Tuning an antibody against a Streptomyces restriction endonuclease

The starting design is an antibody Fv, made of VH and VL chains, that sits across a mostly helical face of a restriction endonuclease from an unclassified Streptomyces. The target sequence may be just one domain of the enzyme.

Target: MAHRTAPAPTAAEHPRTELPDLETMRVSVRHALVEGPQAEELMTLAETLRGHMRVLMPEVSELAARQPRNAMAAVGARAAIQEADRKLRVGDGGTQALRLALVQRLARCVDSLCRHYENLGGQA

Starting design: VH: EVKLVESGGGLVQPGGSLRLSCATSGFTFSDYFMAWVRQPPGKALEWLAFINKNENILTTDYSASVKGRFTISRDNSQSILYLQMNTLRAEDSATYYCARLSNSGRPLDYWGQGTLVTVSA VL: QVLMTQTPLSLPVSLGDQASISCRSSQSSLKIILALLLEWYLQKPGQSPKLLIYKASNRFSGVPDRFSGSGSGTDFTLKISRVEAEDLGVYYCFQSLQVPDTFGGGTKLEIK

In silico complex, binder last:
């Protein structure tokens, strides 16, 4: 009786906690860009998206640094990081329309960083 | 084995300064975000500050209670996290913990044992 | 700032009982995202905190399966199916939806 009726579990490890949580980031992006956030959610959602950017920017930067300097994937990734860095410094708008526009821009930055992370071979 | 050891706590007068250190071992320090959390005696935990892992995209965040007075920093070559505390007040009296965020940047998966700071006249 | 309200403040139990600890968020929206950014920590007497649960319901490595987390809307629950002596301490929920990140006020689990 050498075999089990269920697959042997791998050793308990931290693969989910050791990799960027793109699932959570993409849930936030979908809410911002597809489902449509409510007015009272805008400031909190902007802060959530900024948090995702802070987590993912260094991951994309490290992967881009492993590429040849002039590789198109690395050039694109560095541009996405520069855009995300600029958006992190933009303050909240005074109107709901401006706050919605900010949320949508932050969400596009997060979405772009997620795509660059995967295109550069990042595990998630 | 992941290990975090805080030091630099002690007794200080109001308006004084202290620098806390967190010596780390058992992991590649430069791969991890780090945080400081404090706990006043008999009270709840309070998140204080976070620092990004990448020196080229180094970002920090602070709680409102310490922003402008405390500075989180890191020395990746020595694997040490720091908290510079200026303009200390009696309400800053607490045990100060360093904590590692997992590489995903979310849960505080390992904590040090803490160092006590007492601010009194 | 997102306030995390824990109840009860103190929970006396007998060994072997089920325990249930609640955490409620002041954030009434973004409920799905909040659950993905919610954690539970245990601080045993005289020790530093340790991670128990992340993303509302996932047990961290080495956490016994008698611990389970769940959430509905703004309300999150940590259950211990059979309390053991080593489960004593203060339980904290924690959110990172919005800076400043915040802990709940804590729930002290005590055994009579």
């Amino acid at each position: 009786m050498a075999h089990r009726t269920a697959p042997a579990p791998t050793a308990a490890e931290h693969p989910r906690t050791e990799l960027p949580d793109l699932e959570t980031m993409r849930v936030s992006v979908r809410h911002a860009l597809v489902e449509g956030p409510q007015a009272e959610e805008l400031m909190t959602l902007a802060e959530t998206l900024r948090g995702h950017m802070r987590v993912l920017m260094p991951e994309v930067s490290e992967l881009a640094a492993r590429q040849p300097r002039n590789a198109m994937a690395a050039v694109g990734a560095r541009a996405a990081i520069q855009e995300a860095d600029r958006k992190l410094r933009v303050g909240d708008g005074g109107t709901q329309a401006l706050r919605l526009a900010l949320v949508q821009r932050l969400a596009r930055c997060v979405d772009s960083l997620c795509r660059h992370y995967e295109n550069l071979g990042g595990q998630a | 084995e992941v290990k975090l050891v805080e030091s630099g706590g002690g007794l200080v007068q109001p308006g004084g300064s202290l620098r806390l250190s967190c010596a780390t071992s058992g992991f590649t320090f430069s791969d991890y975000f780090m945080a400081w959390v404090r706990q006043p005696p008999g009270k709840a935990l309070e998140w204080l500050a976070f620092i990004n892992k990448n020196e080229n995209i180094l970002t920090t965040d602070y709680s409102a209670s310490v922003k402008g007075r405390f500075t989180i920093s890191r020395d990746n070559s020595q694997s040490i996290l720091y908290l510079q505390m200026n303009t200390l007040r009696a309400e800053d009296s607490a045990t100060y913990y360093c904590a590692r965020l997992s590489n995903s940047g979310r849960p505080l998966d390992y904590w040090g044992q803490g160092t006590l700071v007492t601010v009194s006249a | 700032q997102v306030l995390m309200t824990q109840t009860p403040l103190s929970l006396p139990v007998s060994l072997g009982d089920q325990a249930s600890i609640s955490c409620r968020s002041s954030q009434s929206s973004l409920k799905i995202i909040l659950a993905l950014l919610l954690e539970w920590y245990l601080q045993k007497p005289g020790q530093s905190p340790k991670l128990l649960i992340y993303k509302a319901s996932n047990r961290f490595s080495g956490v016994p399966d008698r611990f389970s987390g769940s959430g509905s809307g703004t309300d999150f629950t940590l259950k211990i199916s059979r309390v053991e002596a080593e489960d004593l301490g203060v339980y904290y929920c924690f959110q990172s939806l919005q800076v400043p990140d915040t802990f709940g006020g804590g729930t002290k689990l005590e055994i009579k």

All structures and binding effects described here come from computer prediction, not laboratory testing. Numbering runs sequentially along each chain, with no antibody numbering scheme. Binder residues carry a VH or VL label, and the rest belong to the target.

CDR-H3 lies along target T17 to P20, while CDR-H1 and CDR-H2 reach the helix bearing R54 and P58. CDR-L1 spans the helices around T24 and T44, CDR-L2 faces D21 and E23, and CDR-L3 meets T44 and T48. Each round starts from the best design so far and is compared with it.

1. Would the replacement VH S104T, in CDR-H3, help or hurt the interaction? Result: It is predicted to hurt, and is dropped. The serine hydrogen-bonds to the backbone of target T17 and packs against T17 and P20. Threonine loses those bonds and rests on L19, P20 and D21, while VH P107 also loses its packing on T17. Threonine still has a hydroxyl, so its extra methyl probably spoils a close fit.

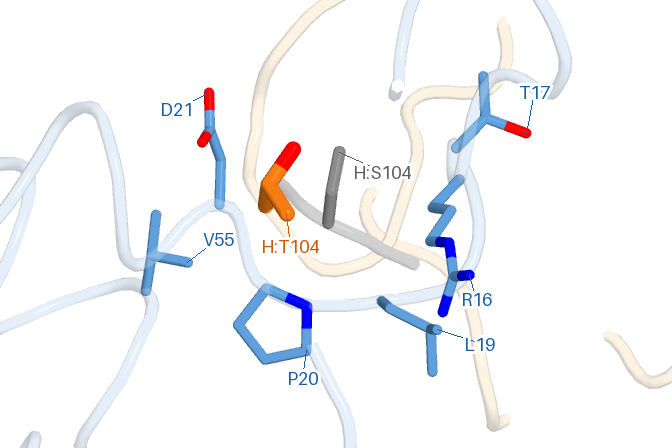
VH S104T near target T17, L19, P20 and D21, with the old side chain gray, the new one orange and target residues blue. Only one of the repeated predictions is pictured each time, with dashes for its possible hydrogen bonds; only those that persist from model to model count as bonds in the text.

2. Does VL I33L, in CDR-L1, at least match the best design so far? Result: Yes, it surpasses it in predicted binding and is carried forward. Isoleucine packs on target S28, whereas leucine covers V27 as well. Moving the branch farther from the backbone seems to suit this helix surface. Elsewhere, VL L30 reaches H31 and VH T59 bonds to R54, although VH loses some packing on M57 and P58.

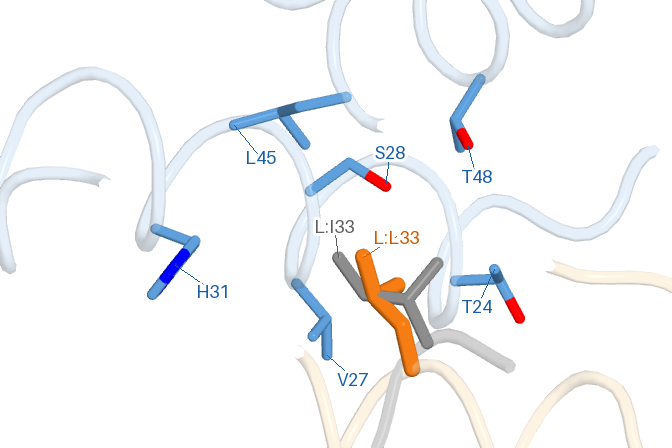
VL I33L beside target V27, S28 and H31.

3. Do VH K53V in CDR-H2 and VL L30N in CDR-L1 sacrifice binding strength? Result: Yes, predicted strength falls sharply, and both are discarded. The lysine packs on target P58, and the leucine lies against H31, E41 and T44. The variant has no reliable placement on the target. A shorter valine or a polar asparagine could each give up packing, but their effects cannot be separated.

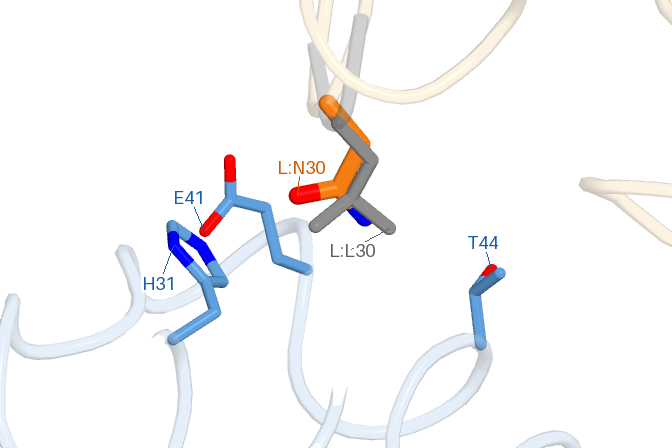
VL L30N, overlaid on the earlier design's pose, with target H31, E41 and T44.

4. Does binding rise after VH P107Y and VH D109R, both in CDR-H3? Result: Yes, it rises in the model, and both are kept. Proline only grazes target T17, while tyrosine packs against it. The aspartate sits near the similarly negative E18, and arginine removes that pairing while making little contact itself. Better packing, less repulsion or both may be responsible. VH D61 also gains a salt bridge to R54 and VH N52 and VH N103 gain hydrogen bonds, while VH Y32 and VH T59 lose theirs.

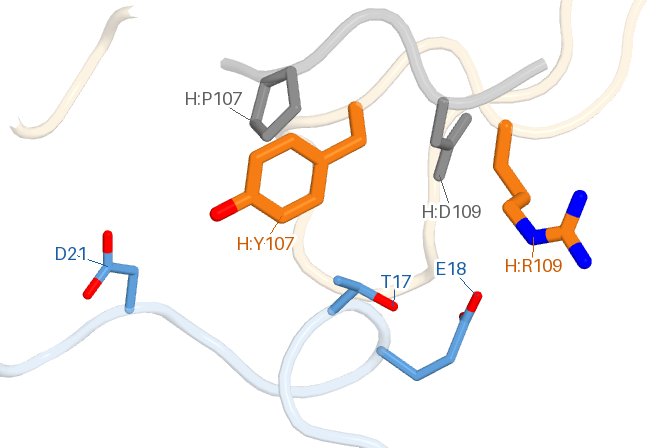
VH P107Y and VH D109R with target T17, E18 and D21.

5. Is VH S104T together with VL L36E, in CDR-L1, good or bad for binding? Result: Very bad, by prediction, so neither stays. The serine bonds to the backbone of target T17, and the leucine covers T24 and V27. With both replaced, the model finds no convincing arrangement. Threonine was already unfavorable in round 1, and glutamate may add the cost of putting a charge against nonpolar V27.

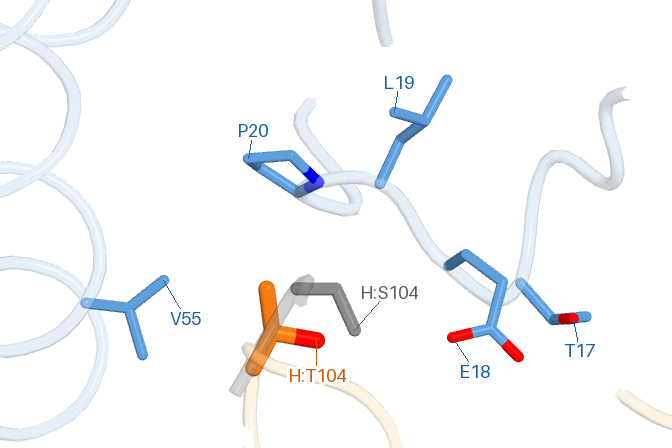
VH S104T among target T17, E18, L19 and P20.

6. Does VL L97F, in CDR-L3, strengthen or weaken the complex? Result: It greatly weakens the modelled complex and is set aside. Leucine packs on target T44 and T48, and its backbone hydrogen-bonds to T48. Phenylalanine keeps only the T44 contact. VL Q98 loses its packing on T44 and VH D61 its salt bridge, despite some new packing by CDR-L1. The rigid ring probably cannot settle where leucine does.

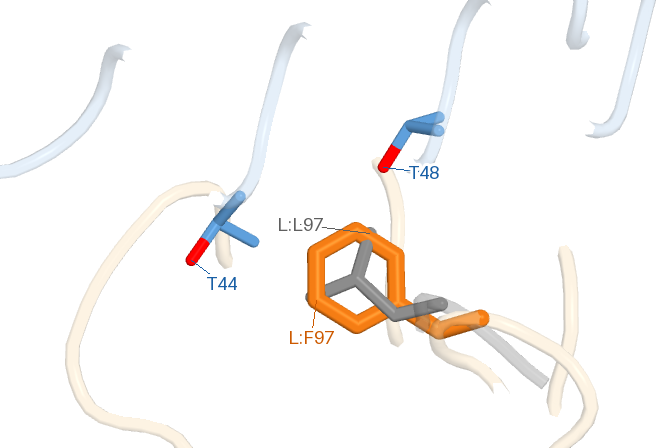
VL L97F beside target T44 and T48.

7. Would VL L33W and VL L37T, both in CDR-L1, help or hurt? Result: They are expected to hurt badly, and are not kept. VL L33 rests on target V27 and S28, and VL L37 on T24, but the variant cannot be placed with confidence. Tryptophan may crowd the helix, or the smaller, more polar threonine may cover it poorly.

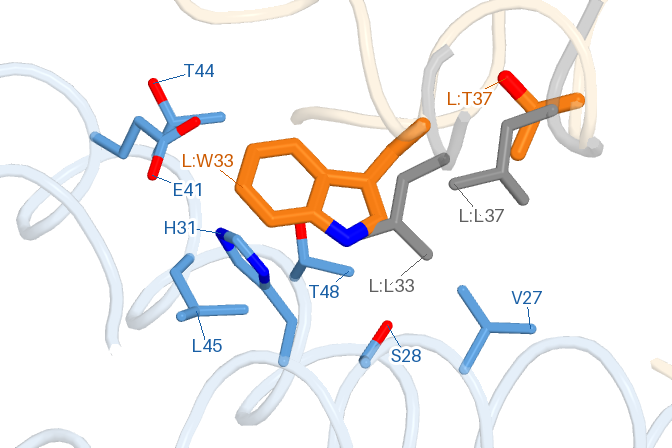
VL L33W and VL L37T, shown with target V27, S28, H31 and L45.

8. Does a variant with VH S104D and the framework replacement VL Y54F hold its own against the best design so far? Result: No, its computed binding falls far short, and it is dropped. Aspartate loses serine's bond to the backbone of target T17 and packs on L19 and P20, close to negative D21. VH N103 also loses its backbone bond to E18. Phenylalanine packs on T17 just as tyrosine does, so aspartate is the likelier cause, though it is not tested alone.

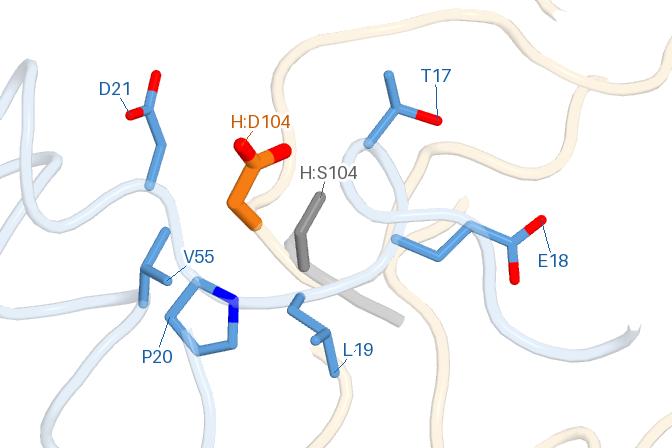
VH S104D near target T17, L19, P20 and D21.

9. Do VH N54H in CDR-H2 and VH S102T in CDR-H3 cost binding strength? Result: No, predicted strength improves, and both are carried forward. Histidine packs on target P58, as asparagine does. Threonine preserves serine's hydrogen bond to the T17 backbone and adds packing on T17 and E18. There appears to be room for a methyl here, unlike at VH 104, although histidine may also contribute.

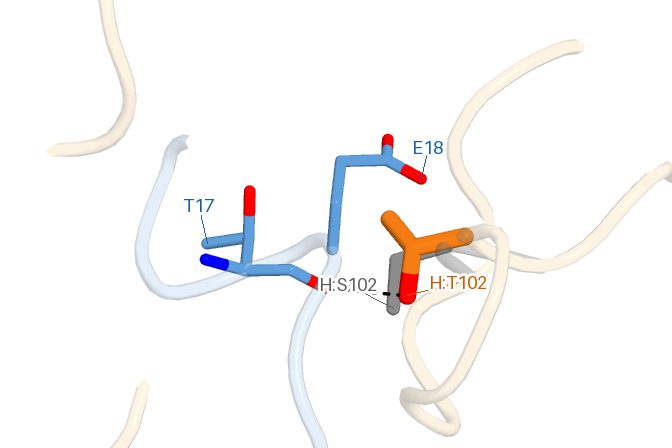
VH S102T against target T17 and E18.

10. Does binding rise with VL K55F in CDR-L2 and VL L97Y in CDR-L3? Result: No, it falls steeply in the prediction, and both are discarded. No dependable pose emerges. Phenylalanine cannot form lysine's salt bridges to target D21 and E23. Tyrosine puts a ring where leucine meets T44 and T48, recalling round 6. Either could account for the loss.

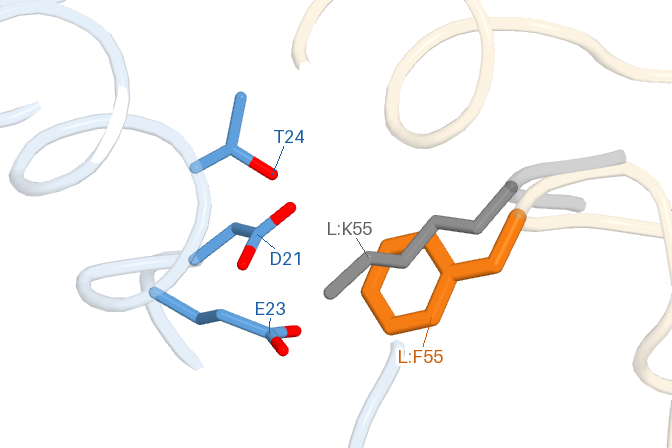
VL K55F, overlaid on the earlier design's pose, with target D21, E23 and T24.

11. Good or bad for binding: VL K55A on its own? Result: Very bad in the model, so lysine stays. The salt bridges to target D21 and E23 vanish, alanine makes no lasting contact, and VH F33 loses its packing on P58. Since alanine adds no bulk, the missing reach and positive charge are the likely explanation.

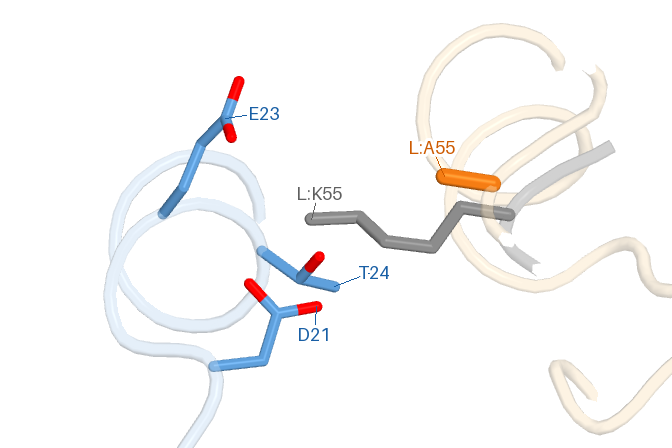
VL K55A facing target D21, E23 and T24.

12. Does VH K53M strengthen or weaken the complex? Result: It is predicted to weaken it greatly, and is not kept. Lysine here both packs on target P58 and forms a salt bridge with E59. Methionine preserves the packing but loses the bridge, and neighboring VH N52 loses its bond to the R54 backbone. Similar length is apparently not enough without the charge.

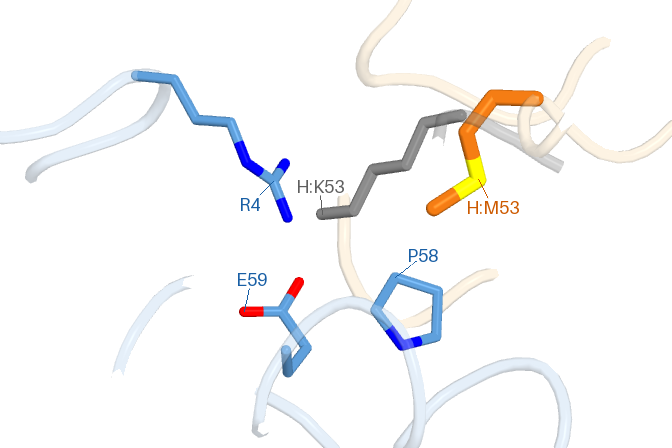
VH K53M with target P58 and E59.

13. Would VH Y32L in CDR-H1, together with VL L97K, help or hurt? Result: The pair hurts computed binding and is dropped. Tyrosine only brushes target E18, and its replacement makes no consistent contact. Lysine keeps the backbone bond to T48 but loses leucine's packing on T44 and T48. VH F33 and VL S29 lose packing too. This suggests that VL 97 needs a nonpolar fit, though the VH replacement may share the cost.

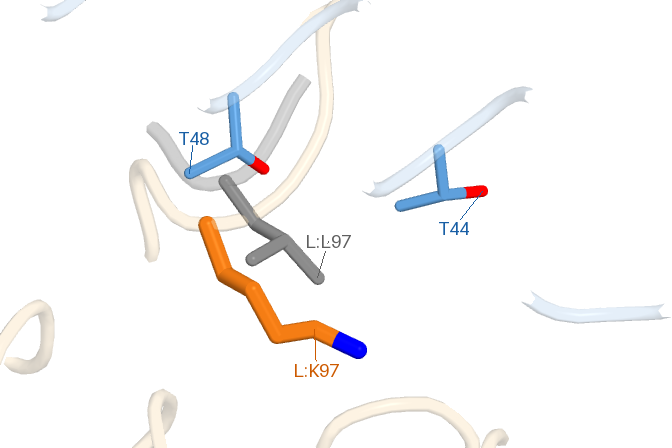
VL L97K beside target T44 and T48.

14. Is VL L36F at least as good as the best design so far? Result: No, it falls short in predicted binding, and leucine stays. Phenylalanine retains the packing on target T24 and V27 and adds E23, while VL L30 gains a backbone bond to E41. However, VH F33 and VH K53 lose their packing on P58, and VH N52 loses its bond to R54. The local contacts do not explain the loss, but the larger ring may shift the whole Fv.

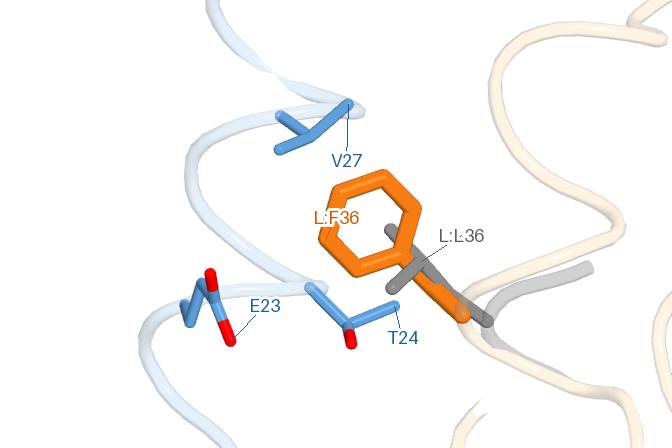
VL L36F against target E23, T24 and V27.

15. Do VH T102Y and VL L33Y sacrifice binding strength? Result: Yes, a great deal according to the model, and both are discarded. Threonine bonds and packs at target T17, and leucine fits against V27 and S28. With tyrosines at both sites, the pose becomes uncertain. Either ring could be too large for its place.

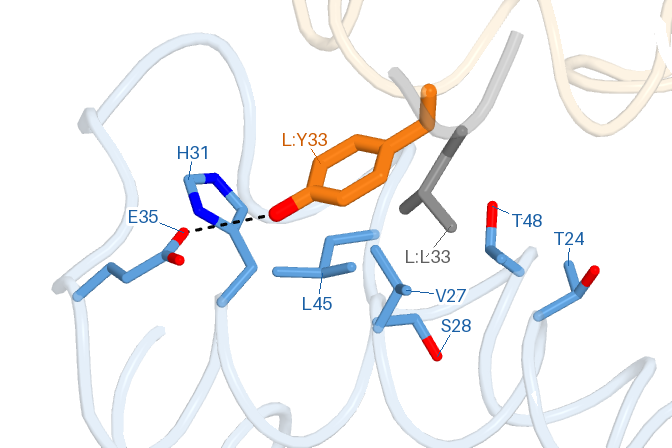
VL L33Y among target T24, V27, S28 and H31.

The best design overall comes from round 9 and carries VH N54H, VH S102T, VH P107Y, VH D109R and VL I33L. It is predicted to bind far better than the starting design, with a confidently modelled interface.

Final design: VH: EVKLVESGGGLVQPGGSLRLSCATSGFTFSDYFMAWVRQPPGKALEWLAFINKHENILTTDYSASVKGRFTISRDNSQSILYLQMNTLRAEDSATYYCARLTNSGRYLRYWGQGTLVTVSA VL: QVLMTQTPLSLPVSLGDQASISCRSSQSSLKILLALLLEWYLQKPGQSPKLLIYKASNRFSGVPDRFSGSGSGTDFTLKISRVEAEDLGVYYCFQSLQVPDTFGGGTKLEIK

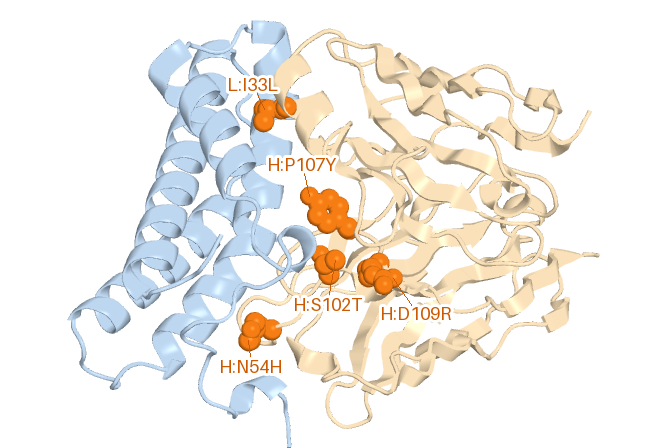
The final complex, with the target pale blue, the binder pale orange and side chains that differ from the start as orange spheres.

Against this target, the predictions favor positive charges facing its acidic residues: VL K55 at D21 and E23, and VH K53 at E59. The favored design also pairs VH R100 with E18 and VH D61 with R54, though neither position is varied.

Along target T17 to L19, they favor small hydroxyl side chains, with serine at VH 104 and threonine at VH 102. Tyrosine at VH 107 packs on T17, and histidine at VH 54 on P58. Apart from the serine, support for these choices comes from paired replacements, as it does for arginine at VH 109.

On the helices from target T24 to T48, the predictions favor leucine, most clearly at VL 33, VL 36 and VL 97, with VL L30 and VL L37 completing the surface. They argue against aromatic rings at VL 36 and VL 97, anything larger than serine at VH 104, and removing either lysine's charge. Less certainly, they also discourage rings at VL 33 and VH 102, polar replacements for the leucines, and acidic side chains near E18 or D21.